The target is an antibiotic biosynthesis monooxygenase from Roseobacteraceae.

Target sequence: MILEIVRITVKEGTGDAFVQAMDEAMPLFKATEGCHGIEVLRSFEHPRHYFCLVKWDDVEAHTEKFQKSPDYKKLFNLIGATIEGEIETSHCEFLLRST

Starting minibinder: NEPLTEEEESFYRAVRQVLVDYYDEEELEAIAESEDVDEELYEFVEEFADGFEGITEESIRKVVEWMKEYLRELLASR

Backbone model:
């Protein structure tokens, strides 16, 4: 199990549209083999910065199953116009958890 | 290559990201070296045009030229 962390900056005034588009896109993630959930976050410090947190079985579930599918194109048809600048992606392993 | 407007730049960056994620390295190389690279890239880029404001056929052709340059640089660095 790994976590994909994506930081997305949206164009000014498009935050609600981005969230709505991501809500419409959630089934695309959930339908992908090896996806275990998605969360969308907005930064308090930088209100145009959004984070997508996606749990995958492994990196290849994201890069080879989701990104190589028609659903990835559908995702960008939903969100592409709201995005400003480069998307920053990291795949992370879980190391520590406090219970 | 011709300068992109602010909207064309946003469009280019989004579609460029999809291209390099959707295709593997061998497929990207095949596209970049194809005799039909202009038509293949135009079709890929056009698929996303409806989602953006101010994107014309001229905009798509400009983006295709920038994308060709990007692919050449990307593959040369590998």
């Amino acid at each position: 199990m790994i976590l994909e962390i994506v930081r997305i900056t949206v164009k000014e005034g498009t935050g609600d549209a981005f969230v709505q588009a991501m809500d419409e896109a959630m089934p695309l993630f959930k339908a992908t083999e090896g996806c275990h959930g998605i969360e969308v976050l907005r930064s308090f410090e930088h209100p145009r910065h959004y984070f997508c947190l996606v749990k995958w079985d492994d990196v290849e579930a994201h890069t080879e199953k989701f990104q190589k599918s028609p659903d990835y194109k559908k995702l960008f048809n939903l969100i592409g116009a709201t995005i400003e600048g480069e998307i920053e992606t990291s795949h992370c392993e879980f190391l520590l958890r406090s219970t | 290559n011709e300068p992109l407007t602010e909207e064309e730049e946003s469009f280019y960056r989004a579609v460029r990201q999809v291209l390099v994620d959707y295709y593997d390295e061998e497929e990207l190389e095949a596209i970049a070296e194809s005799e039909d690279v202009d038509e293949e890239l135009y079709e890929f880029v056009e698929e996303f045009a409806d989602g953006f404001e101010g994107i014309t056929e001229e905009s798509i052709r400009k983006v295709v030229e920038w994308m060709k340059e990007y692919l050449r640089e990307l593959l040369a660095s590998r």

All structures and binding effects here are computational predictions, and none was measured in an experiment.

The first mutant changes binder Asp21 to Glu and scores far below the starting design. Asp21 lies in helix 1, against target Gln67 and Tyr72, and hydrogen-bonds to the tyrosine. Glutamate keeps the charge but carries it farther out, where it may fit poorly. No reliable complex emerges to confirm this.

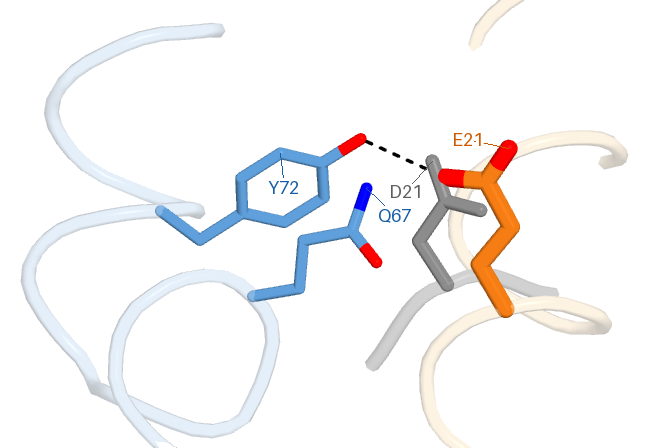
Binder Asp21 to Glu near target Gln67 and Tyr72, with the old side chain gray, the new one orange and target residues blue. These views use one predicted model apiece and draw its polar contacts as dashes; a bond that most other predictions lack is treated as absent in the text.

Changing binder Phe48 to Lys, in helix 3, is computed to be highly unfavorable. The ring rests against target Lys73 and Asn77, whereas the mutant has no dependable placement. Lysine probably costs nonpolar surface while bringing a positive charge near another.

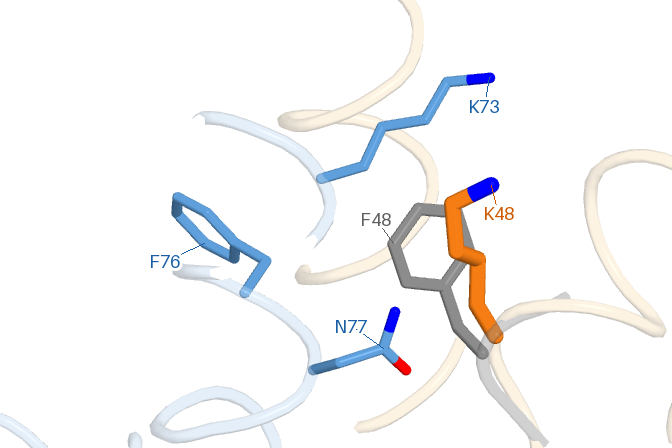
Phe48 to Lys, overlaid on the earlier pose, with target Lys73, Phe76 and Asn77.

With binder Glu47 to His, the design ranks far lower. This helix 3 glutamate lies along target Lys73 and forms a salt bridge with it. Histidine is mostly neutral and cannot replace that pairing, which may explain why the model finds no convincing complex.

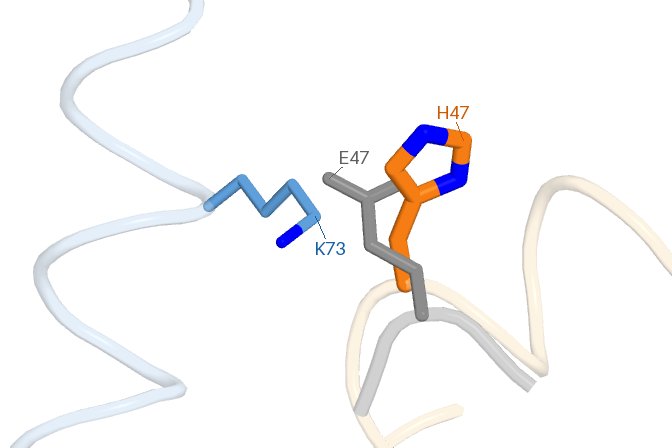
Glu47 to His beside target Lys73.

Next comes binder Gly51 to Ser, and the modelled interaction gets stronger. In helix 3, glycine only grazes target Ala81. Serine settles against target Asn77 and hydrogen-bonds to its backbone and side chain, so a small hydroxyl group seems well suited here. Elsewhere, binder Ala14 meets target Phe76, while binder Ser10 loses its hydrogen bond to target Lys11. This mutant becomes the incumbent, the design against which new changes are judged.

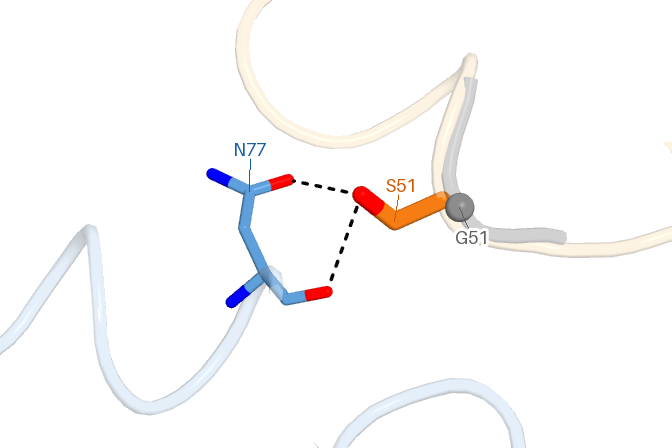
Gly51 to Ser beside target Asn77.

Binder Glu47, Phe48 and Phe52 all change to Tyr, and the mutant underperforms badly in silico. In the incumbent, Glu47 pairs with target Lys73, Phe48 contacts target Lys73, Phe76 and Asn77, and the loop residue Phe52 covers target Gly80 and Ala81. The lost charge or the added hydroxyls could be responsible, but the placement is uncertain and the effects cannot be separated.

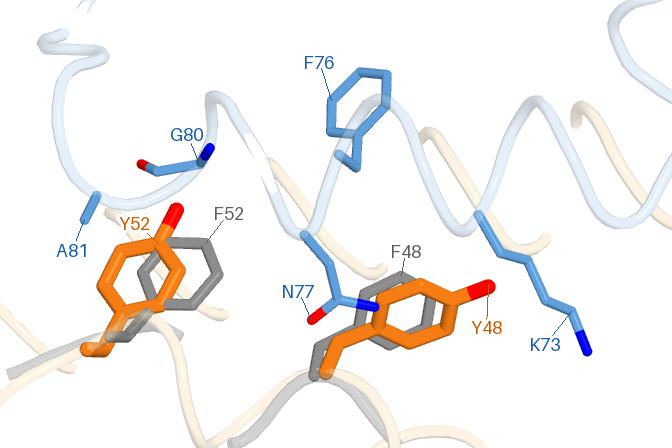
Phe48 to Tyr and Phe52 to Tyr, overlaid on the earlier pose, with target Lys73, Phe76, Asn77, Gly80 and Ala81.

A mutant combining binder Val20 to Thr, Glu26 to Asp and Glu53 to Lys scores above the incumbent. These positions, in helix 1, helix 2 and a loop respectively, make no lasting target contact before or after. Binder Ser10 regains its bond to target Lys11, and binder Gln17 replaces Ala14 against target Phe76. The contacts do not reveal which change helps, and all three carry forward.

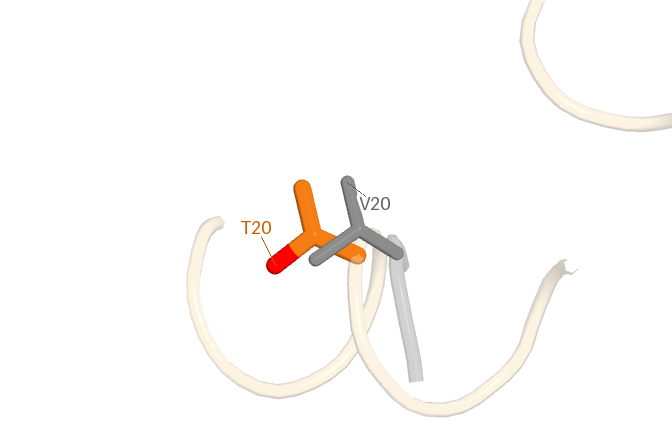
Val20 to Thr, with no target residue close enough to be drawn.

For binder Gln17 to Ser, in helix 1, the modelled interaction gets much weaker. Glutamine lies against target Phe76, while serine instead contacts target Ile87 and hydrogen-bonds to its backbone. The binder shifts, and its Ser10 and Asp21 exchange their hydrogen bonds to target Lys11 and Tyr72 for others. The short side chain may leave too little bulk to support the earlier arrangement.

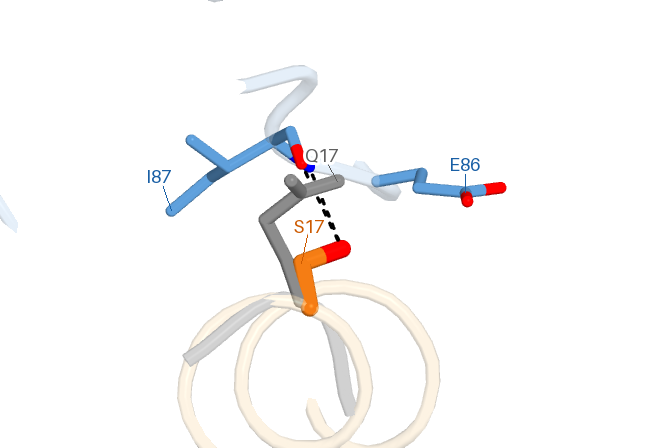
Gln17 to Ser, with the old binder overlaid on the new pose, near target Glu86 and Ile87.

Together, binder Phe44 to Asn, Glu47 to Val and Phe52 to Leu rank far below the incumbent. They remove a helix 3 ring lying on target Lys73, the acid paired with that lysine, and the ring over target Gly80 and Ala81. Any of these losses could matter, and the model cannot place the binder with confidence.

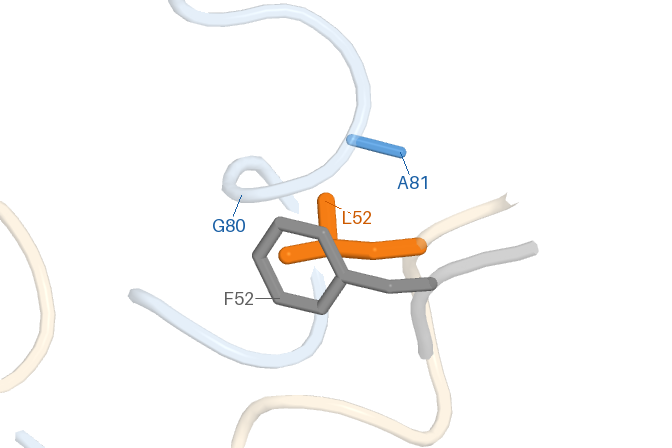
Phe52 to Leu near target Gly80 and Ala81.

On its own, binder Phe44 to Val is computed to be unfavorable. Phenylalanine reaches target Lys73, but valine holds no contact with the target. Binder Val18 also loses touch with target Tyr72, and binder Glu47 loses a backbone hydrogen bond with target Asn77. Nonpolar character alone appears insufficient at position 44 without the reach of the ring.

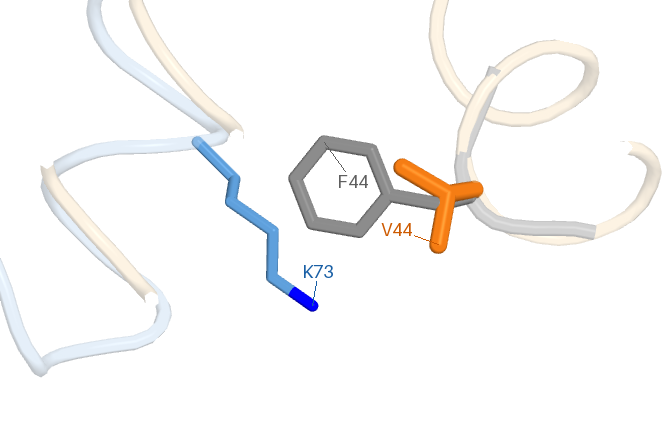
Phe44 to Val near target Lys73.

Binder Ser51 to Ala scores far below the incumbent. Alanine still touches target Asn77 but cannot make serine's hydrogen bonds, and the salt bridge from binder Arg16 to target Glu86 also disappears. Taken with the glycine comparison, this suggests that serine's advantage comes from its hydroxyl.

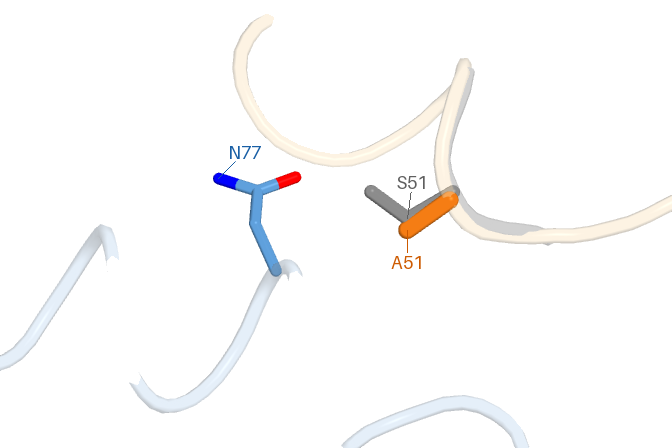
Ser51 to Ala beside target Asn77.

Changing binder Arg13 to Asn, Val18 to Tyr and Tyr22 to Gln gives a mutant that ranks much lower. Along helix 1 of the incumbent, Arg13 skims target Gly85 and Glu86, Val18 nestles against target Tyr72 and Phe76, and Tyr22 spans target Lys68, Ser69 and Lys73. Crowding at 18, a lost ring at 22 and a lost charge at 13 are all plausible causes, with no trustworthy structure to distinguish them.

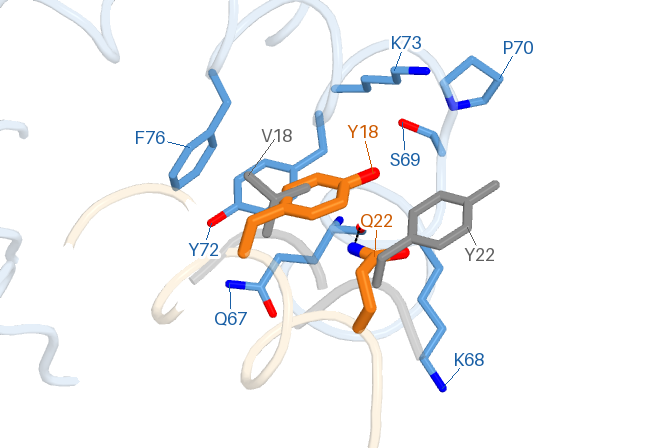
Val18 to Tyr and Tyr22 to Gln near target Lys68, Ser69, Tyr72, Lys73 and Phe76.

The single change of binder Arg13 to Phe underperforms in silico. Arginine's contact with target Gly85 and Glu86 is light, and phenylalanine keeps none of it consistently. A positive charge near the target's glutamate probably helps even without close packing.

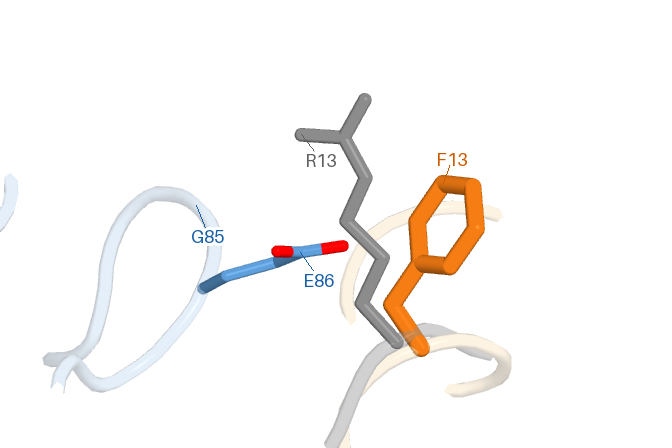
Arg13 to Phe near target Gly85 and Glu86.

Binder Ala14 to Val ranks higher than the incumbent. From helix 1, alanine just brushes target Phe76 and Gly80, while valine sits against both. Its extra methyl groups likely fill space over this nonpolar patch. Binder Arg13 also closes on target Glu86, although binder Gln17 leaves target Phe76. Val14 joins the incumbent.

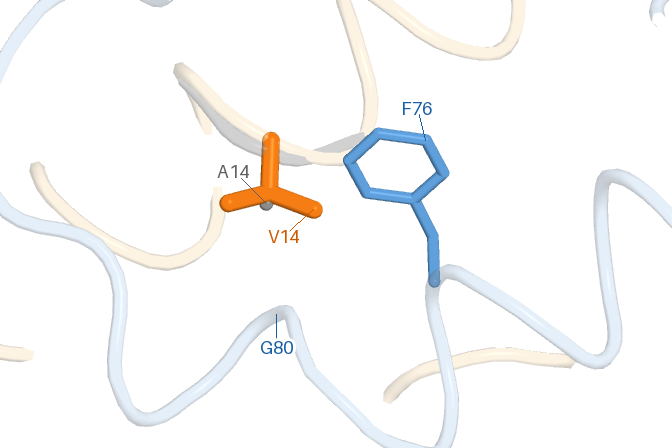
Ala14 to Val against target Phe76 and Gly80.

With binder Asp21 to Lys, the mutant scores about level with the incumbent. Lysine still lies against target Gln67 and Tyr72 but lacks the hydrogen bond. Binder Gln17 gains backbone partners in target Gly85 and Ile87, perhaps offsetting this and the packing lost by binder Arg13 and Val14. Negative charge thus seems dispensable at 21, and length alone cannot explain the earlier glutamate result. Asp21 stays.

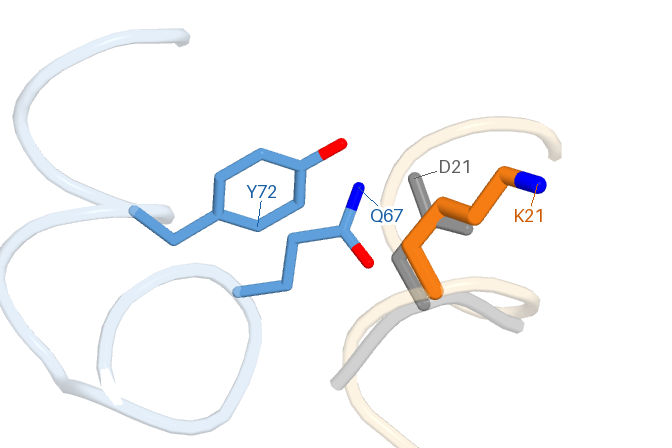
Asp21 to Lys near target Gln67 and Tyr72.

Changing binder Asp24 to Trp leaves the modelled interaction essentially unchanged. The loop aspartate hardly reaches target Lys68, whereas tryptophan lies against target Glu64 and Lys68. These flexible, charged side chains may offer a large ring little reward, and the change is not kept.

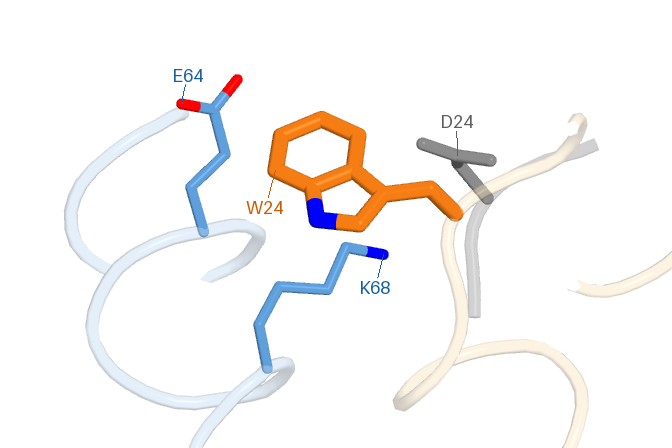
Asp24 to Trp near target Glu64 and Lys68.

Binder Gln17 to Tyr is computed to be roughly neutral. Glutamine now has only glancing contact with target Tyr72, Glu86 and Ile87. Tyrosine contacts target Phe76 and Ile87 and hydrogen-bonds to target Thr89, but binder Val14 loses target Phe76 and binder Arg13 loses its packing on target Glu86. The gains and losses may cancel, and Gln17 remains.

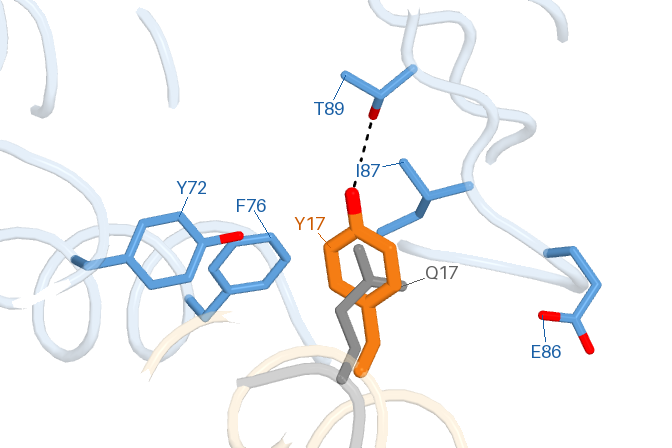
Gln17 to Tyr among target Tyr72, Phe76, Glu86, Ile87 and Thr89.

The best design carries Ala14 to Val, Val20 to Thr, Glu26 to Asp, Gly51 to Ser and Glu53 to Lys. It ranks far above the start, and its interface is predicted with confidence.

Final minibinder: NEPLTEEEESFYRVVRQVLTDYYDEDELEAIAESEDVDEELYEFVEEFADSFKGITEESIRKVVEWMKEYLRELLASR

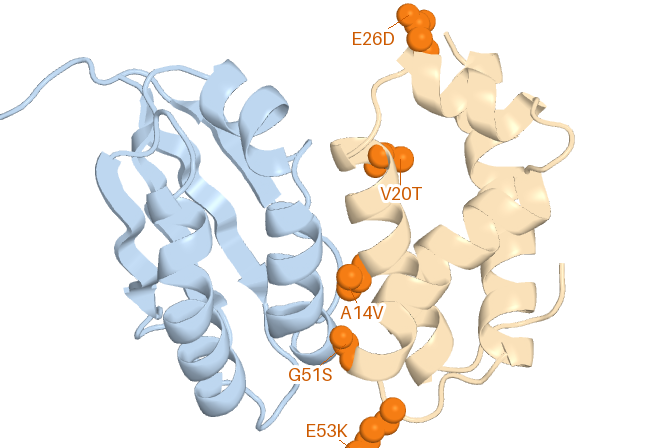
The final complex, with the target pale blue, the binder pale orange and side chains that differ from the start as orange spheres.

The predictions favor a binder that covers the target's helical stretch from Tyr72 to Ala81 with fitted nonpolar side chains: valines at 14 and 18, and rings at 22, 44, 48 and 52. The evidence for 18, 22 and 52 is less direct, since they change only in combinations. Specific polar partners complete the surface. Binder Glu47 pairs with target Lys73, the hydroxyl of binder Ser51 bonds to target Asn77, binder Arg13 and Arg16 meet target Glu86, and binder Glu7 and Ser10 meet target Lys11.

Binder position 21 tolerates Asp or Lys, and position 17 tolerates Gln or Tyr, while a large ring at 24 brings no computed gain. The predictions argue against Glu at 21, Ser at 17, a shortened side chain at 44, a positive charge at 48, and removing the charges at 13 and 47 or the hydroxyl at 51.